# Side-chain swaps in a minibinder against a GIY-YIG domain

The target was a GIY-YIG domain-containing protein from Bacillota.

Target sequence: MATKAYMYVLSCADGSLYTGYTTDLDKRIKTHNSGKGAKYTRARLPVTLLYYEEFPDKAAAMSAESRFKRRKRQQKLDYISRQDPKKSSS

Starting minibinder: MKITEEKVKKLAKKLKDVEITINKDEDGLWYFFDVGDDFFDTDYDIDKEELLLYISFNRGYSDAWTNLYEAVKELN

This is the structural model for those sequences.
Amino acid sequence: MATKAYMYVLSCADGSLYTGYTTDLDKRIKTHNSGKGAKYTRARLPVTLLYYEEFPDKAAAMSAESRFKRRKRQQKLDYISRQDPKKSSS
Amino acid sequence: MKITEEKVKKLAKKLKDVEITINKDEDGLWYFFDVGDDFFDTDYDIDKEELLLYISFNRGYSDAWTNLYEAVKELN
Repeated sequence: MATKAYMYVLSCADGSLYTGYTTDLDKRIKTHNSGKGAKYTRARLPVTLLYYEEFPDKAAAMSAESRFKRRKRQQKLDYISRQDPKKSSS
Repeated sequence: MKITEEKVKKLAKKLKDVEITINKDEDGLWYFFDVGDDFFDTDYDIDKEELLLYISFNRGYSDAWTNLYEAVKELN
């Protein structure tokens, strides 16, 4: 089985959304909150996991992340709200 | 091939509209890319093929993305 990968969405302290890709979700979120993450999130700490989606391989996760991050904010929120509530963490 | 700190510094010198932050922790190296007005980070110890795959999904959205793609493709 190929390494599982994730598209994820963080809710930043200023209410903005960050969309990312990772193979280790818990670790990446800890990295963001430790101040060693993206410049975008370092300026907007703390961040919380708003949503994630698991994919069977890295390519699928990257494709999903790329398409999702291009959506408008309201489209992102609408999509997330339609998903299983257990995938949304807050 | 692994995308090393040296290779990342070479990219940063070549590309005026891309800024790259190098991060290291106990699990390896990862990078944050500011690409024009866009940004992304990499997974740990990313190789050239994976980086190109990721960039390819964003190719054409701006000159910065296109230039990044071409520069990474030519790394050796």

Every structure and binding outcome here was computed, and none was measured in an experiment.

## Candidate 1

Set against the starting design, the predicted affinity of the D27W, D38Y, E50Y variant came out behind. The original acids had formed salt bridges with the target's K27, R70 and K58, respectively. Neutral aromatic rings cannot do that, which may be why the candidate could not be placed reliably. The starting design remained the incumbent, the best so far.

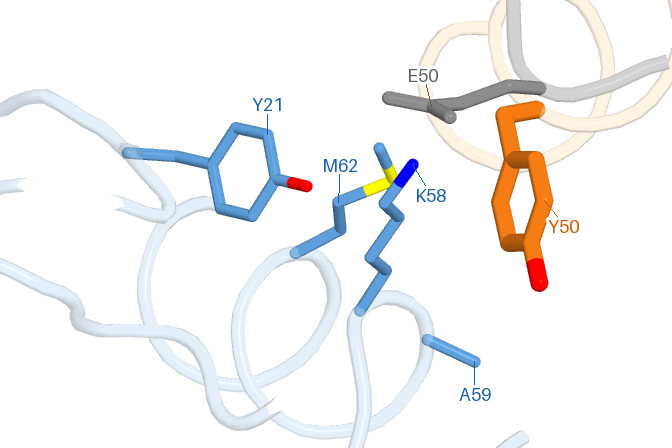
E50Y beside target Y21, K58 and M62, with the old side chain gray, the new one orange and target residues blue. Only one of the repeated predictions is pictured each time, with dashes for its possible hydrogen bonds; a bond that most other predictions lack is treated as absent in the text.

## Candidate 2

F32E, D43Y and N58W were flagged for a possible loss of predicted affinity. Binder E32 gained a salt bridge with target R42. However, loop residue 43 gave up its hydrogen bonds to target T23 and its salt bridge with R28, while W58 leaned against target K69 instead of hydrogen-bonding to S66 and R70. The polar losses probably outweighed the gain.

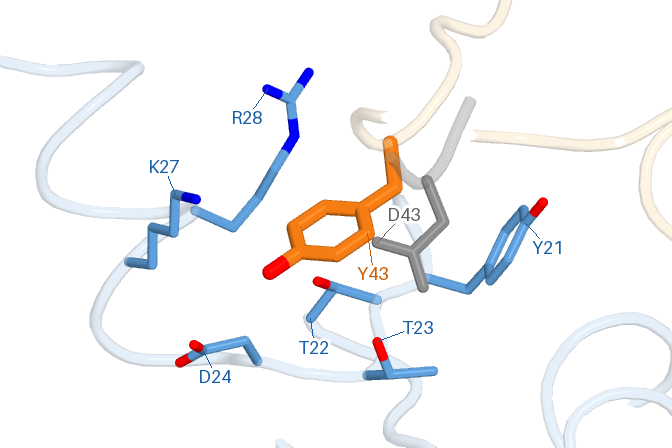
D43Y near target T22, T23, D24 and R28.

## Candidate 3

With D41N, F57Y and Y61D applied, binding was expected to weaken. No dependable arrangement emerged, so only the old contacts offered clues. Binder D41 had paired with target R28, which requires a charge that asparagine lacks. Binder F57 had rested against target M62 and S63, and Y61 had lain along target R70, an aromatic contact that aspartate cannot reproduce.

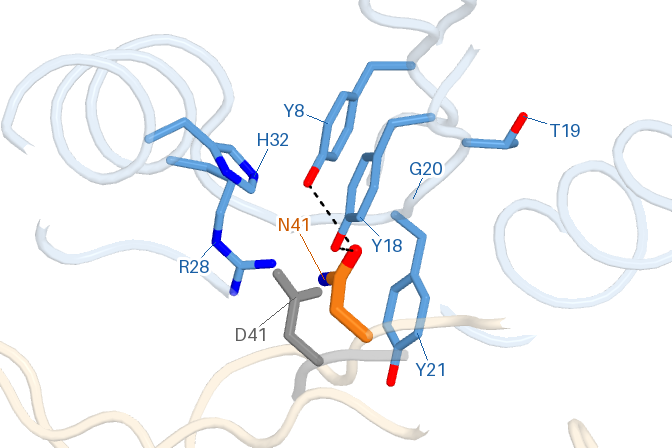
D41N with target Y18, R28 and H32.

## Candidate 4

The F39E, N58H variant came out ahead of the incumbent in predicted affinity. On the binder's third strand, E39 still touched target Y18 and Y40 and added a backbone hydrogen bond to K69. On the second helix, H58 settled against target S66 and R70, keeping a hydrogen bond to the arginine. Histidine plausibly suited this polar patch by combining a compact ring with hydrogen bonding. Both swaps were carried forward, their separate contributions unknown.

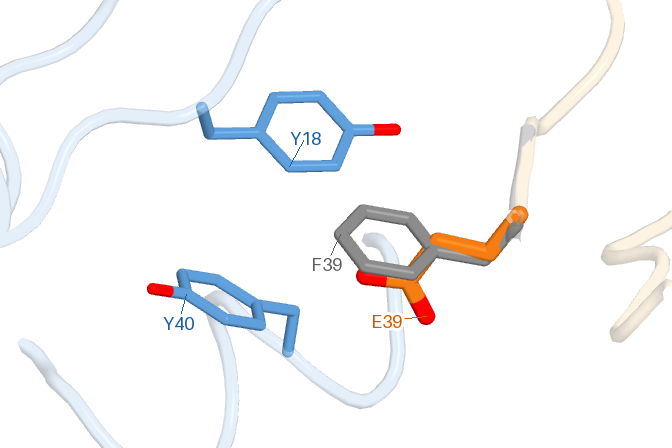
F39E beside target Y18 and Y40.

## Candidate 5

The prediction flagged F32E, E50V and Y61W as a possible affinity loss. Binder E32 again reached target R42, and W61 stayed against R70. Short, neutral V50, though, only grazed target K58 and M62 and had no salt bridge to offer. Binder H58 also lost its hydrogen bond to target R70, so the cost may have been spread over several sites.

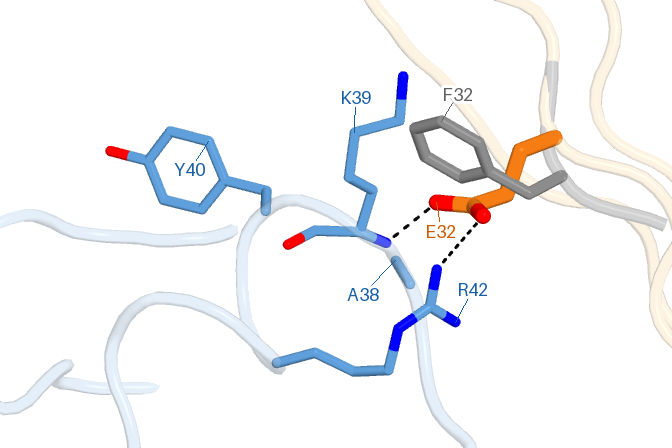
F32E near target A38, K39 and R42.

## Candidate 6

Applying F40W, Y44L and F57D was predicted to weaken binding sharply. The complex could not be modelled with confidence. Binder F40 had been marginal to the interface, and Y44 had touched target K27. The likeliest suspect was D57, which put a charge where phenylalanine had covered the largely nonpolar patch of target A59, M62 and S63.

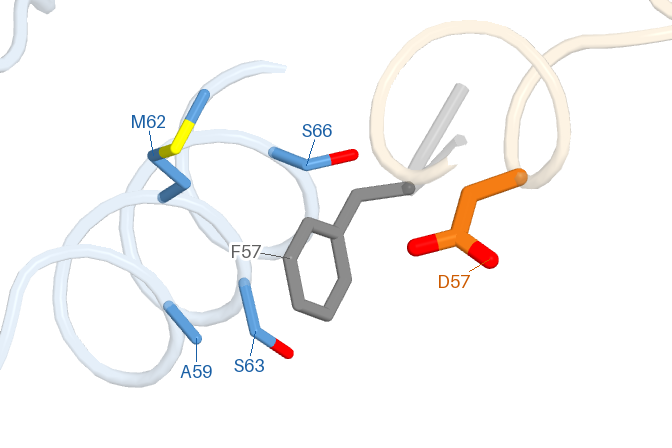
F57D facing target A59, M62 and S63.

## Candidate 7

Against the incumbent, D34T, Y54R and Y61Q fell behind in predicted affinity. Binder Y54 had hydrogen-bonded to both E65 and K69 of the target. Arginine formed a salt bridge with the first but brought a positive charge close to the second, perhaps cancelling the benefit. Binder Q61 still touched target R70, and T34 lost a faint contact with target K39.

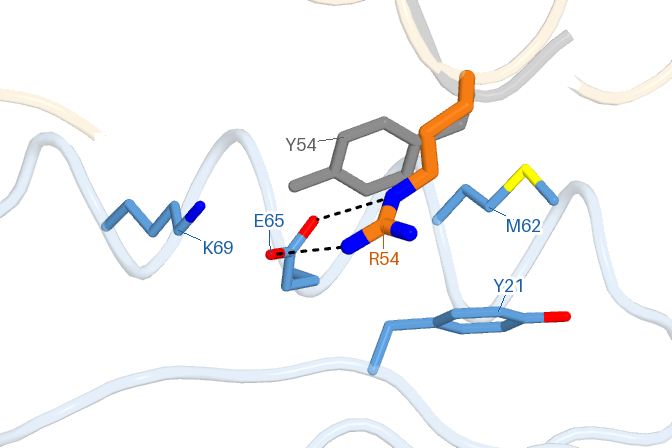
Y54R among target Y21, M62, E65 and K69.

## Candidate 8

D38T, F40Y and F57M drew a flag for a possible drop in computed affinity. Binder T38 stayed against target K69 but lost the salt bridge, and Y40 remained peripheral. Flexible M57 kept target M62 and S63 but traded A59 for S66 and a backbone hydrogen bond to R70. The missing charge and missing ring were both plausible causes.

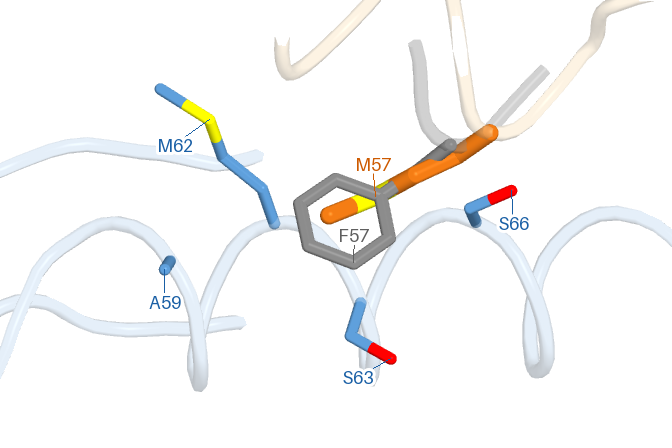
F57M with target A59, M62, S63 and S66.

## Candidate 9

With F32A, D41E and Y61F in place, binding was expected to strengthen. Glutamate is one carbon longer than aspartate, and binder E41 hydrogen-bonded to target Y18 and the backbone of A38, although the salt bridge with R28 was gone. On the neighbouring strand, small A32 sat against target G37 and A38, possibly making room for it. Binder F61 stayed on target R70 without a hydroxyl. All these swaps entered the new incumbent together.

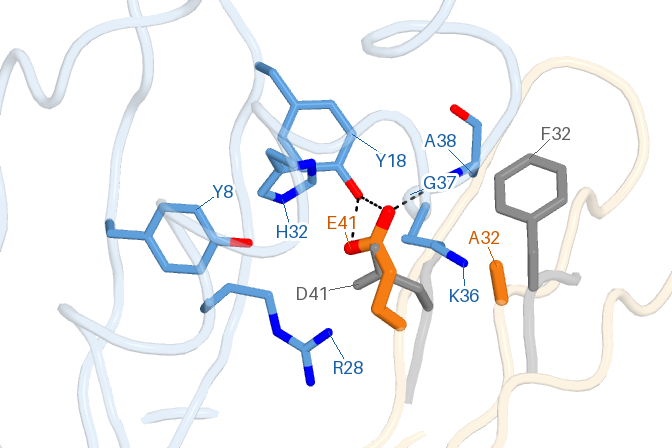
D41E and F32A near target Y18, R28, G37 and A38.

## Candidate 10

The predicted affinity of the D34Q, E50P, F61Q variant came out far behind the incumbent's. Each site loosened: binder Q34 merely brushed target K39, Q61 did the same at R70, and P50 lost the salt bridge to K58 and most of its contact with M62. Proline also lacks a backbone NH and may have disturbed the binder's second helix.

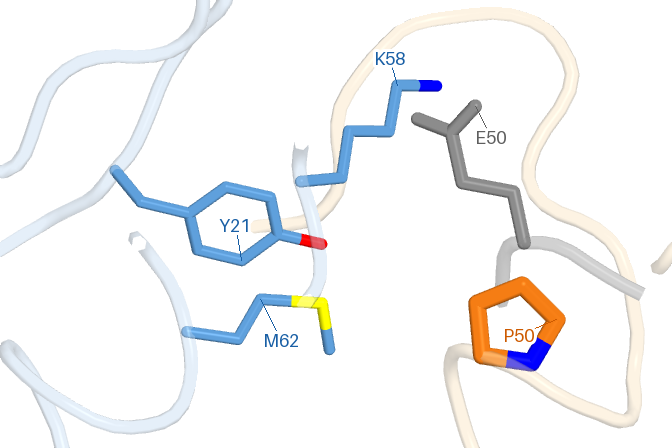
E50P near target Y21, K58 and M62.

## Candidate 11

A32S, E50R and Y54W were flagged for a possible large loss of predicted affinity. With no trustworthy model of the complex, the reasons were conjectural. Binder R50 would face target K58 with a like charge, and W54 would bring extra bulk to target Y21 and M62 without the hydroxyl that had bonded to E65. Serine also added polarity beside target G37 and A38.

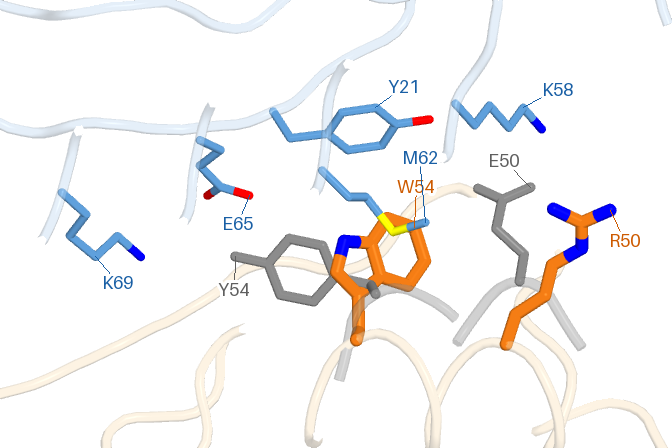
Y54W and E50R with target Y21, K58, M62 and E65.

## Candidate 12

Once D27R, E41G and H58L were applied, predicted binding weakened greatly. Binder R27 switched its salt bridge from target K27 to D24. Having no side chain, G41 kept only a backbone hydrogen bond to target Y18. Binder L58 touched target S66 and R70 but could not replace histidine's hydrogen bonds to E65 and R70. The new charge pair apparently fell well short of compensating.

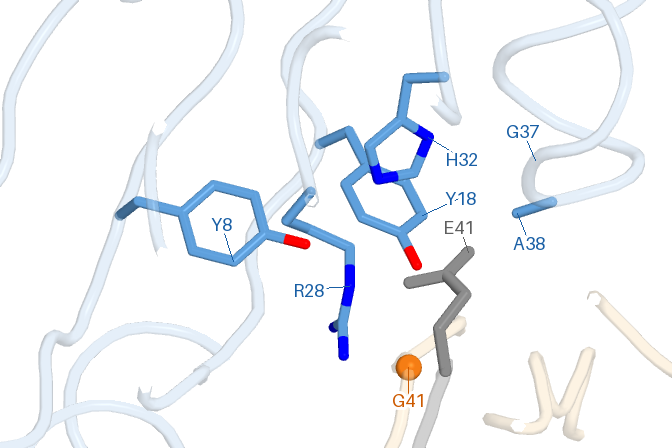
E41G near target Y18, R28 and A38.

## Candidate 13

Measured against the incumbent's predicted affinity, the T42W, H58W variant trailed by a wide margin. Binder loop residue 42 lost its backbone hydrogen bond to target R28, and its neighbour D43 lost one to the backbone of target T23. Binder W58 spread over target S66, K69 and R70 without histidine's hydrogen bonds. Bulk seemed a poor substitute for well-placed polar groups.

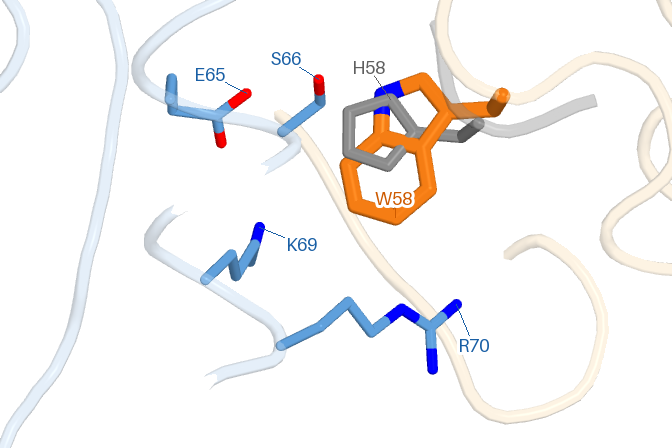
H58W beside target E65, S66, K69 and R70.

## Candidate 14

K9E, D27E and Y44L were flagged for a possible gain in predicted affinity. Binder E27 preserved the salt bridge with target K27. Binder L44 let go of that lysine, while W30 moved into contact with it. Position 9, on the binder's first helix, had no lasting target contact before or after, though the added negative charge might suit this basic target. The contacts did not clearly explain the gain. The candidate became the incumbent with all its swaps.

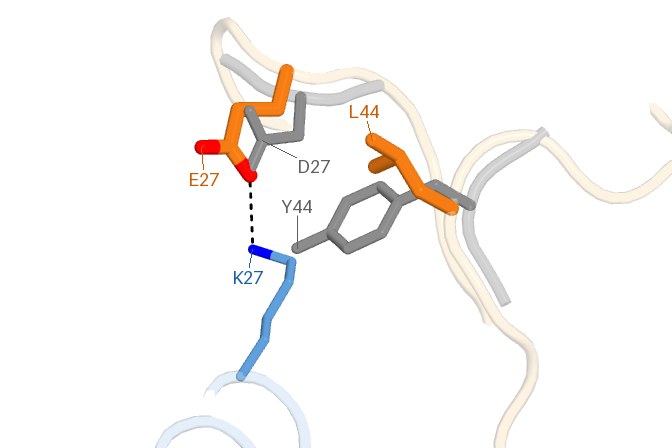
D27E and Y44L near target K27.

## Candidate 15

When E39A and F40Y were applied, binding was expected to weaken. Binder A39 kept target Y18 and the backbone hydrogen bond to K69 but no longer reached A38 or Y40. Binder Y40 gained contact with target Y21, while A32 came away from target G37 and A38. Thinner coverage of that target loop may have been the cost.

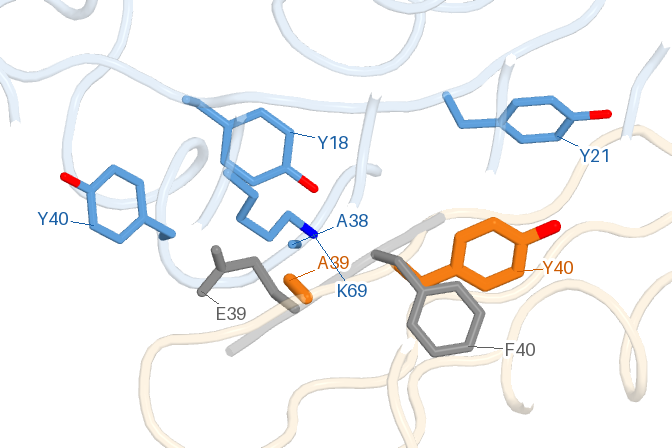
E39A and F40Y with target Y18, Y21, A38 and Y40.

## Candidate 16

The I3M, L29I, S56E variant ranked behind the incumbent in predicted affinity. None of these binder positions held a persistent target contact in either design, so the contacts gave no direct explanation. An indirect effect was possible, since binder W30 shifted from target K27 to K36, and A32 lost G37 and A38.

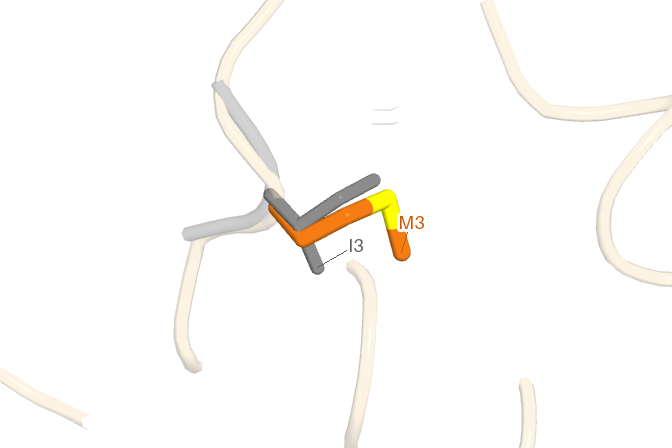
I3M, with no target residue close enough to be drawn.

## Candidate 17

The prediction for N23Q, F40Q and L53F flagged a possible steep affinity loss. The binder's position became uncertain. Binder N23 had hydrogen-bonded to the backbone of target K36, a geometry that a longer amide might miss. Binder L53 had fitted against target A59 and M62, where a ring might crowd, and replacing F40, which hardly met the target, might have unsettled the binder's fold.

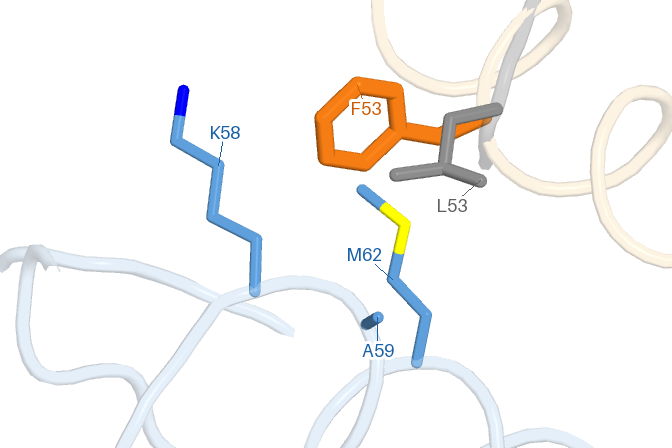
L53F facing target K58, A59 and M62.

## Candidate 18

With D38Q, D43T and W65E applied, predicted binding fell steeply. The binder shifted, and none of the new side chains held on to the target. Position 38 lost its salt bridge with target R70, which W65 had only skimmed. Position 43 lost its hydrogen bonds to target T22 and T23 and its salt bridge with R28, suggesting that threonine's hydroxyl could not stand in for a carboxylate.

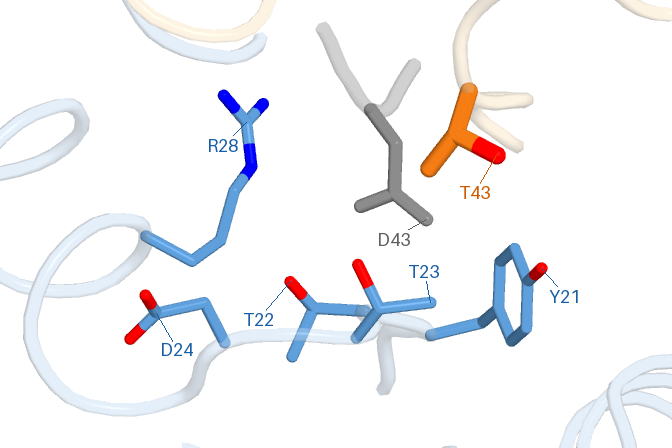
D43T near target T22, T23 and R28.

## Candidate 19

Set against the incumbent, the D43S, F57L, F61W variant came out far behind in predicted affinity. Like threonine, serine at binder position 43 lost hold of target T22, T23 and R28. Binder L57 exchanged target A59 for S66, and W61 spread over target K69 and R70. The absent carboxylate was the most plausible cause, though it was never tested alone.

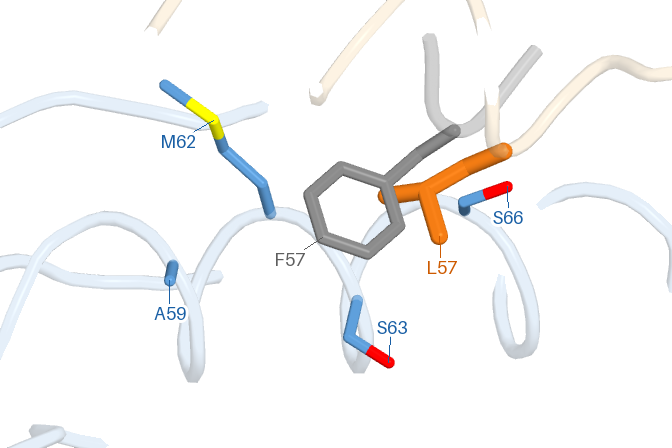
F57L beside target A59, M62, S63 and S66.

## The best design and what the target wants

Candidate 14 was the best overall, carrying K9E, D27E, F32A, F39E, D41E, Y44L, N58H and Y61F. Its predicted binding was far better than the starting design's, and its interface was modelled with confidence.

Final sequence: MKITEEKVEKLAKKLKDVEITINKDEEGLWYAFDVGDDEFETDLDIDKEELLLYISFHRGFSDAWTNLYEAVKELN

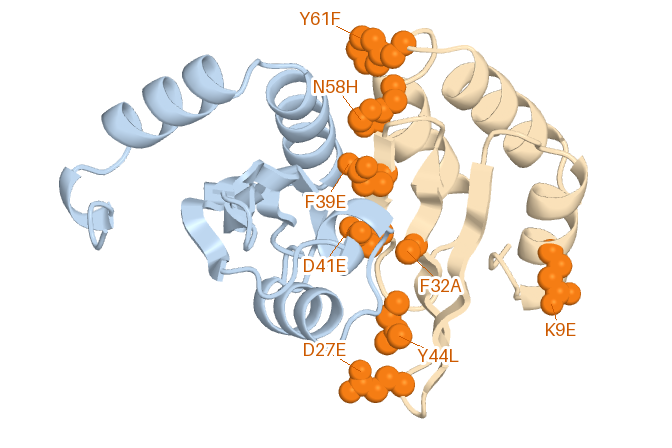
The whole final complex, with the target pale blue, the binder pale orange and side chains that differ from the start as orange spheres.

Because swaps always came in groups, the preferences at single positions are inferences. The predictions favored acids facing the target's basic residues: binder E27 at K27, D38 at R70, D43 at R28 and E50 at K58. Every candidate that removed one of those charges fared worse. Along the binder's strands, they favored a small A32 against target G37 and A38, a long E39 reaching target Y18 and Y40, and E41 bridging target Y18 and the A38 backbone.

On the binder's second helix, they favored L53 and F57 over target A59 and M62, with Y54 covering M62 and hydrogen-bonding to E65. Beside target R70, they favored a compact, hydrogen-bonding H58 and an aromatic F61.

The predictions argued against positive charges at binder positions 27, 50 and 54, which face target lysines, against proline at 50, and against stripping the side chain from 41 or charging 57. They also gave no support to bulk for its own sake: every candidate that introduced a tryptophan was predicted to bind less well.